# Fitting a minibinder to phosphoglycerate kinase

This site on a Pseudomonadota phosphoglycerate kinase mixes aromatic and aliphatic side chains with charged ones. A binder has to cover the greasy surface without stranding polar groups that would otherwise be in water.

The target: MSLWLARHAQPLVAPGICYGATDMAADAQLTLQAARALALELPLGIAVRVSPLRRCQQLAEALQAERHDLHFTTDMRLREMDFGLWEGVAWTDIPRAAIDAWTADFAQHRFGGQESANEVLERVASAWDALHALHDTLWIAHSGIAQAATLLHQGMRHISRAEDWPLSKLPYGGWVRF

The starting binder, 64 residues long: MEWNLSDEEFIEMAEELQKEDVDYEEKYEELYEKLRRANPELSDEELKRLVRKVFAIILFFADR

All structures and outcomes here come from computer modelling, not from experiment.

At the start, the binder's helix 1 lies against target W91, helix 3 runs past target W102, F106 and L167, and the tail reaches target R7 and E80. Each step mutates the running best, and its mutations carry forward only if it ranks higher.

## The face of helix 3

Step 1 tries I11→Y + I57→V + L59→N, and computed binding goes down. Y11 adds a hydrogen bond to the backbone of target I94, but V57 no longer reaches target A162. N59 trades contact with target L167 for a backbone hydrogen bond to K169, and binder R52 loses its backbone bonds to the target. The losses may outweigh the gains.

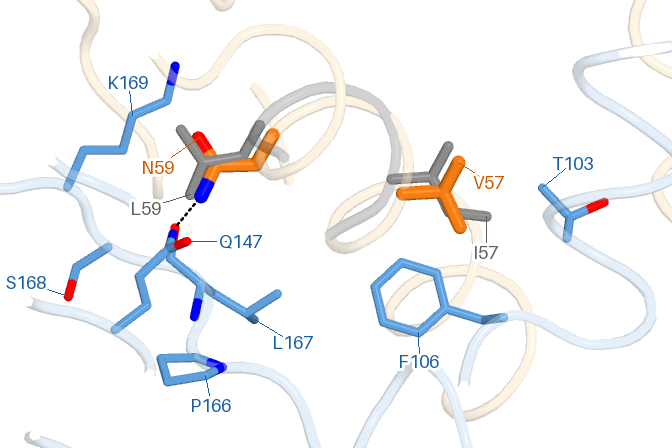
I57→V and L59→N near target T103, F106, L167 and K169, with old side chains in gray, new ones in orange and the target in blue. Dashes in these pictures mark polar contacts in a single prediction; some don't hold up in repeat predictions, and the text doesn't count them.

Step 2, A56→V + L59→N, ranks higher and becomes the running best. Alanine only grazed target A162 and L167, whereas valine nestles against both and W165. N59 makes little contact, so better hydrophobic filling at 56 is the likelier explanation, though the pair is not separated.

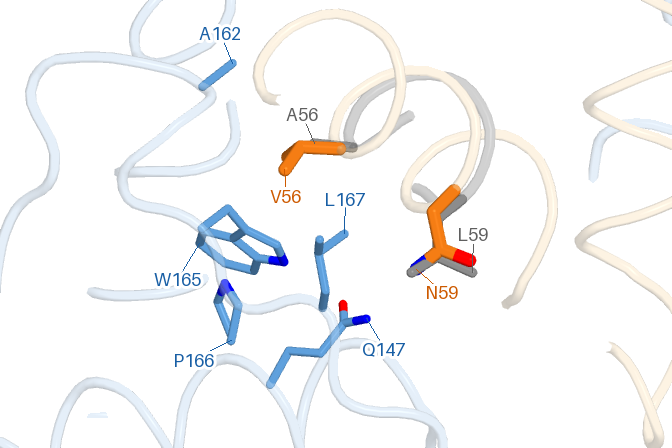
A56→V and L59→N beside target A162, W165 and L167.

With V56→K in step 3, computed binding falls steeply. Lysine hydrogen-bonds to the backbone of target E163 and W165 but gives up the packing against A162 and W165, while binder A14 and Q18 lose target W91. A long, charged side chain seems a poor substitute for compact valine here.

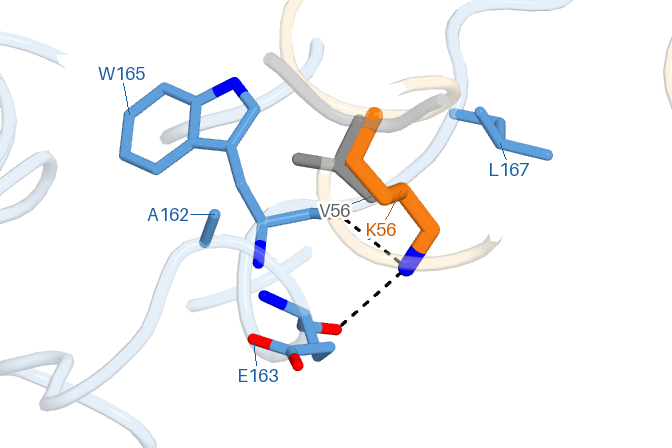
V56→K among target A162, E163, W165 and L167.

In step 4, E15→K + R52→H + F61→M is predicted to improve binding and is kept. K15 still touches target W91. H52 stays against target E163 without arginine's backbone hydrogen bonds, and M61 keeps target W91 and W102 but drops I94 and F111. These thinner contacts do not explain the gain.

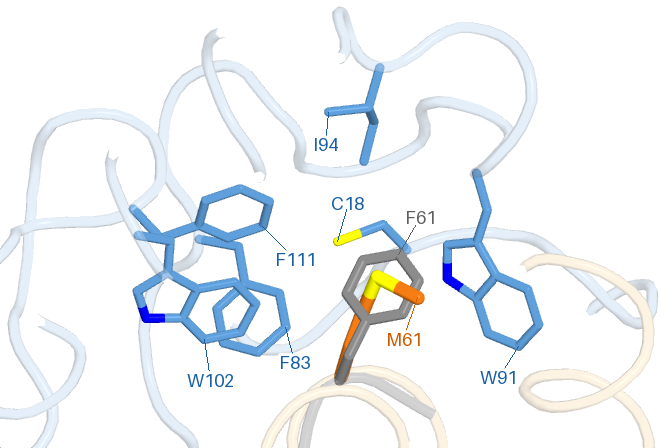
F61→M near target W91, I94, W102 and F111.

## Helix 1 and the aromatic cluster

Step 5 combines F10→V + A14→F + K19→Q + D63→L and ranks far lower. V10 loses target I99, and L63 cannot form aspartate's salt bridges with target R7 and K169. F14 adds contact with target G16, and Q19 gains a backbone bond to K169. A greasy leucine between positive charges could be costly, but the cause is not isolated.

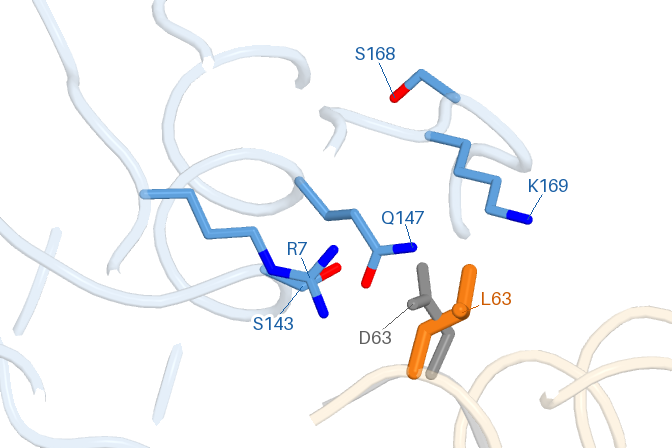
D63→L near target R7, S143 and K169.

For step 6, L17→K + E20→D + M61→L, computed binding drops sharply. K17 loses the backbone hydrogen bond to target K169, and the shorter D20 lets go of target P171 and Y172. L61 adds contact with target F111, so the trouble may lie around the end of helix 1.

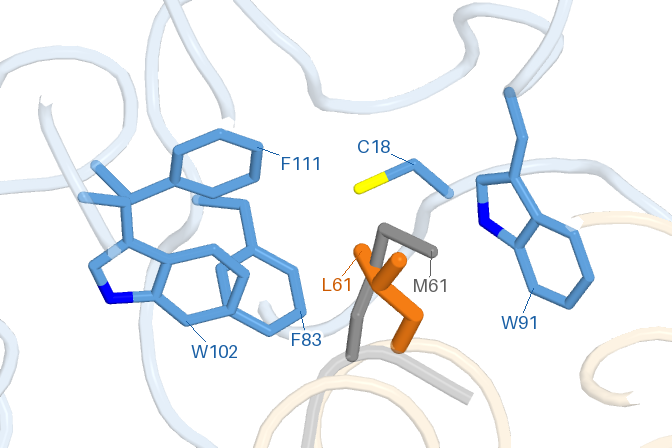
M61→L beside target W91, W102 and F111.

Step 7 brings K53→A + I57→V + F60→T + M61→L, and computed binding goes up, making this the running best. A53 gives up a hydrogen bond to target T103, V57 retains W102 and T103, and T60 keeps only W102 and F106 of phenylalanine's broad patch. L61 now meets target C18, W91 and F111, while binder V56 gains F106 and W165. Smaller side chains may let the helix seat better. Both V57 and L61 appeared in lower-ranked designs, a reminder that a group's result is no verdict on each member.

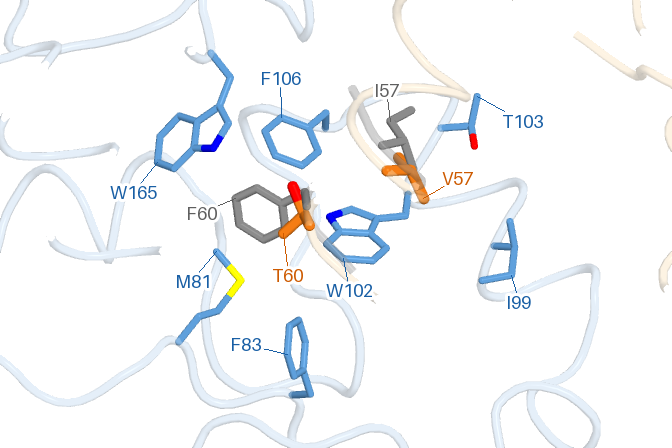
F60→T and I57→V facing target F83, W102, T103 and F106.

Step 8, W3→G + K15→Y + T60→Y + L61→W, is predicted to impair binding severely. The new aromatics all touch more of the target, with Y15 reaching P15 and G16, Y60 reaching M81 and F83, and W61 reaching I94 and I99. Glycine, however, abandons tryptophan's hold on target R96, I99, D100 and T103. That loss, crowding by the rings, or both could be responsible.

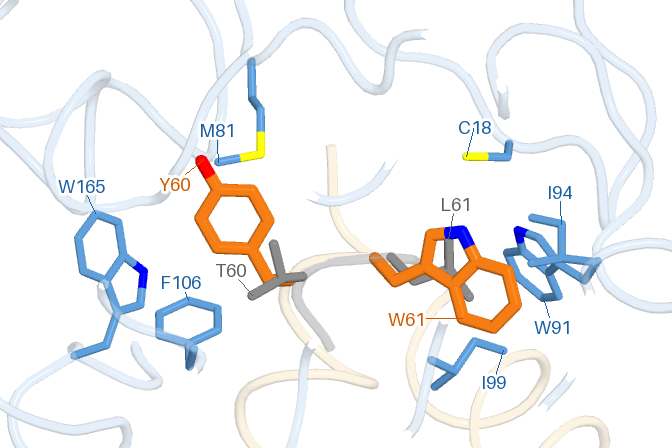
T60→Y and L61→W among target M81, W91, I94 and F106.

## The two ends of the binder

In step 9, A14→P + F55→Y + N59→S + R64→K ranks much lower. P14 and Y55 keep their respective partners, target W91 and L167, while S59 loses an already faint contact. K64 lacks arginine's salt bridge to target E80 and its backbone bonds to R7, Y19 and Y172. Proline may also distort helix 1.

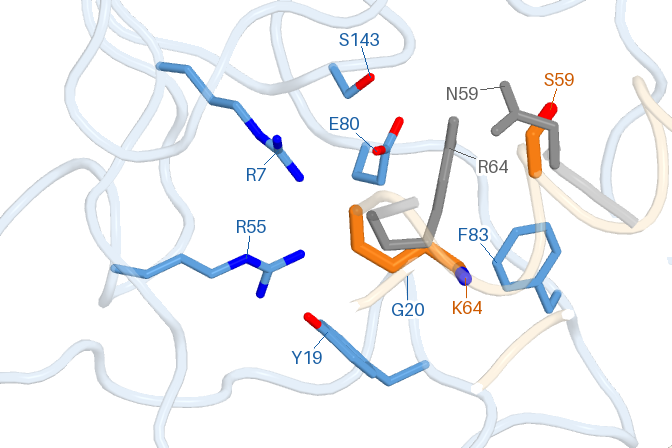
R64→K and N59→S near target R7, Y19, E80 and F83.

Computed binding goes down with step 10, L5→Y + K15→E + R64→E. Positions 5 and 15 interact much as before. E64 merely brushes its surroundings, losing the salt bridge and the packing against target Y19 and F83. Placing an acid near target E80 plausibly hurts.

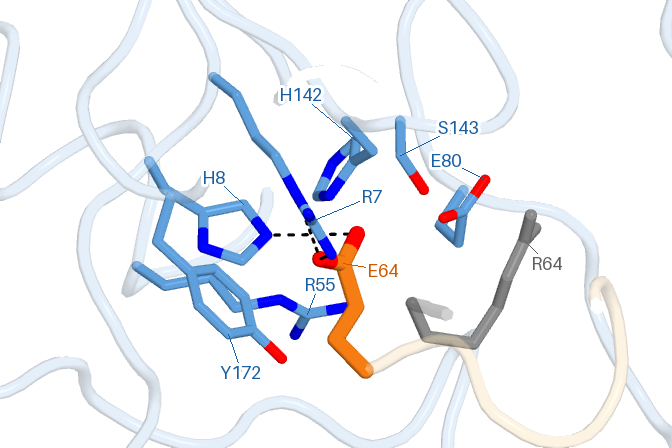
R64→E near target R7, H8, E80 and Y172.

Step 11 tests W3→Y + K19→D + T60→Q and ranks about level, so the running best stays. Y3 hydrogen-bonds to target R96 and D100 but loses I99 and T103, and D19 makes no lasting contact. Q60 keeps target W102 and F106 while adding hydrogen bonds to Q147 and W165. Those bonds may only repay the cost of leaving water.

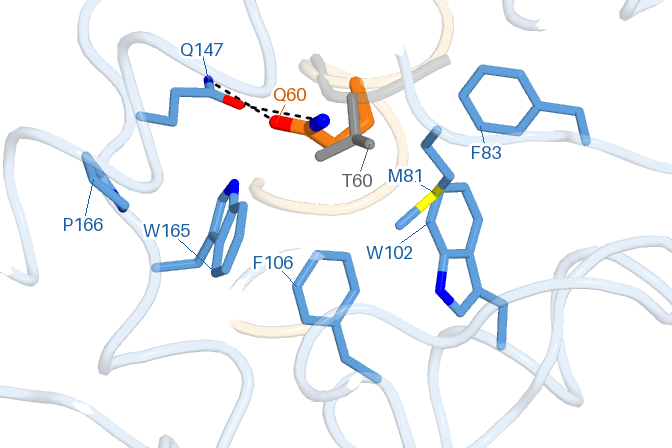
T60→Q beside target W102, F106, Q147 and W165.

## Along the helices and into the tail

Step 12 makes the single mutation F10→L, which is predicted to improve binding and carries forward. Phenylalanine lay against target I99, whereas leucine rests on R96. The smaller side chain may fit better along arginine's hydrocarbon stem.

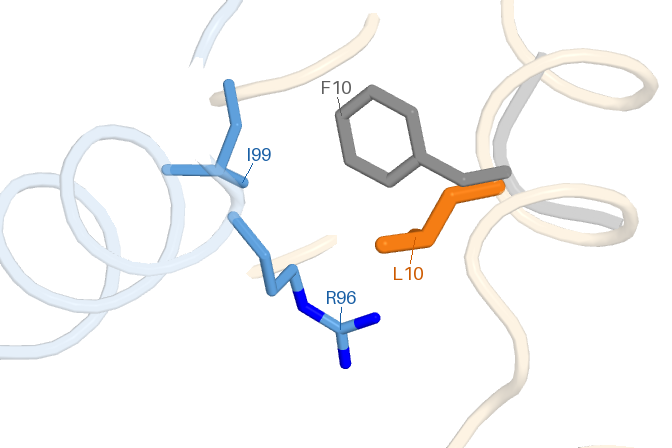
F10→L with target R96 and I99.

F55→Q, in step 13, sends computed binding far down. Both residues touch target L167, and binder E20 loses target Y172. A polar amide is probably a poorer cover for leucine than a phenyl ring, and it may also weaken the binder's own packing.

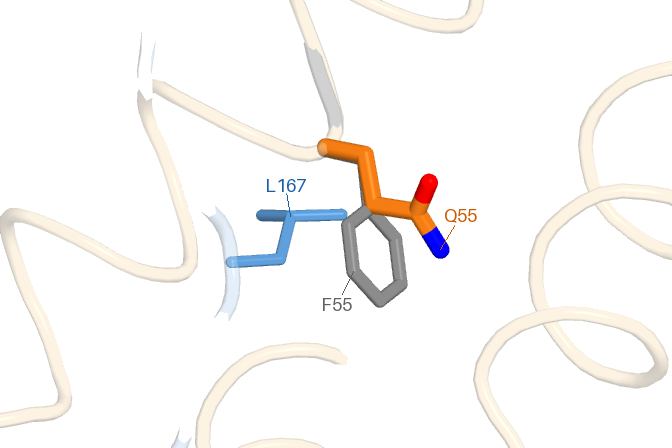
F55→Q next to target L167.

Step 14, L17→Y + L47→T, ranks far lower. Y17 preserves the backbone bond to target K169, and position 47 has no stable target contact either way. Binder E20 loses target Y172, but the contacts hardly explain so large a drop. Replacing these leucines may disturb the fold.

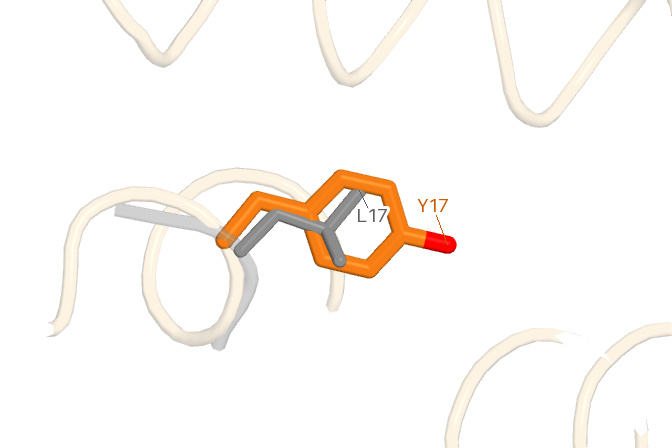
L17→Y, with no target residue near enough to draw.

After D63→G in step 15, computed binding is essentially unchanged, and the mutation is not kept. The salt bridges to target R7 and K169 and the hydrogen bonds to S143 give way to a backbone bond to R7. Aspartate thus looks dispensable, and its lost charge alone is unlikely to explain step 5.

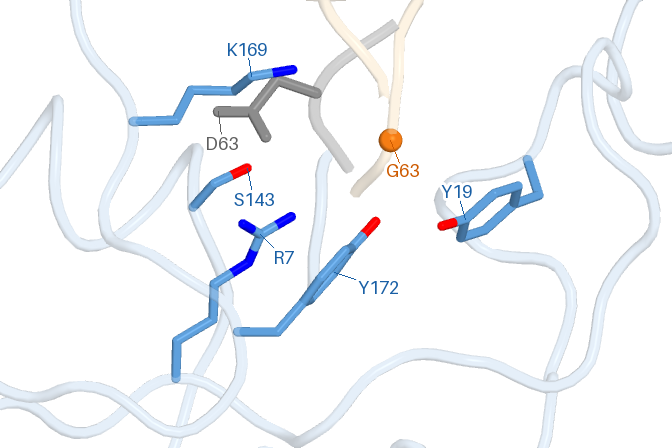
D63→G near target R7, S143 and K169.

Step 16 tries I11→Y alone, and the ranking holds about steady, so isoleucine stays. Tyrosine keeps target T92 and adds packing and a backbone hydrogen bond with W91, without predicted benefit. This suggests it was not the main problem in step 1.

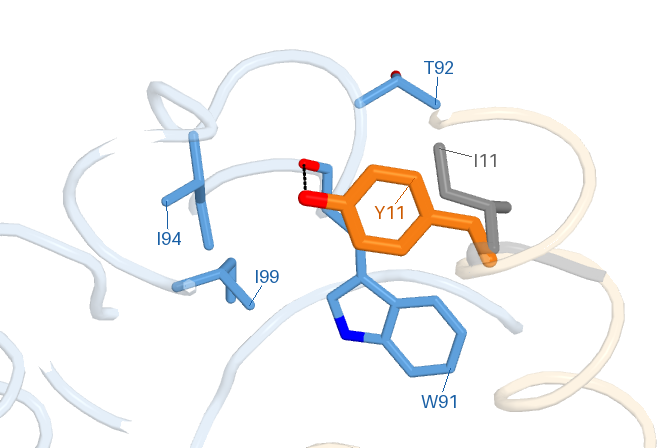
I11→Y beside target W91 and T92.

## What the target wants

The overall best is the design from step 12, which ranks far above the start and has a confidently predicted interface.

Its sequence: MEWNLSDEELIEMAKELQKEDVDYEEKYEELYEKLRRANPELSDEELKRLVHAVFVVINTLADR

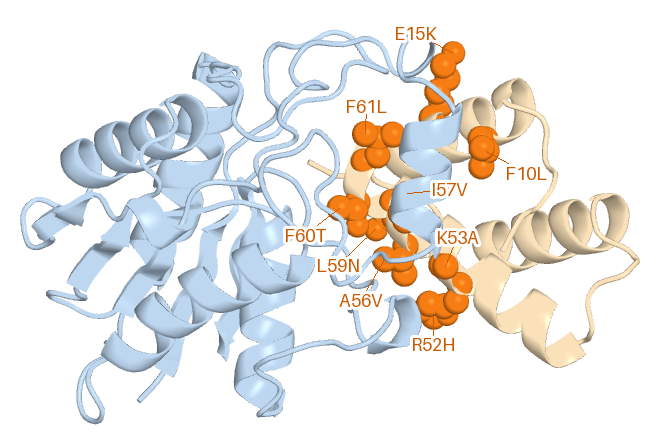
The final complex, with the target in pale blue, the binder in pale orange and side chains that differ from the start as orange spheres.

The predictions favor modestly sized, mostly hydrophobic side chains on helix 3. Binder V56 sits against target F106, A162 and W165, V57 and T60 against W102 and F106, and L61 against C18, W91 and F111. Single mutations give the clearest guidance: valine over lysine at 56, phenylalanine over glutamine at 55 beside target L167, and leucine over phenylalanine at 10 beside target R96.

Evidence from grouped mutations is weaker, but it favors keeping binder R64 paired with target E80, a large aromatic at position 3 near target R96, E20 against target Y172, and the leucines at 17 and 47. Positions 11 and 63 have some latitude.

Avoid lysine at 56 and a polar amide at 55, and be wary of proline within helix 1 or enlarging 60 and 61 together. Extra hydrogen bonds alone do not reliably raise computed binding at this site.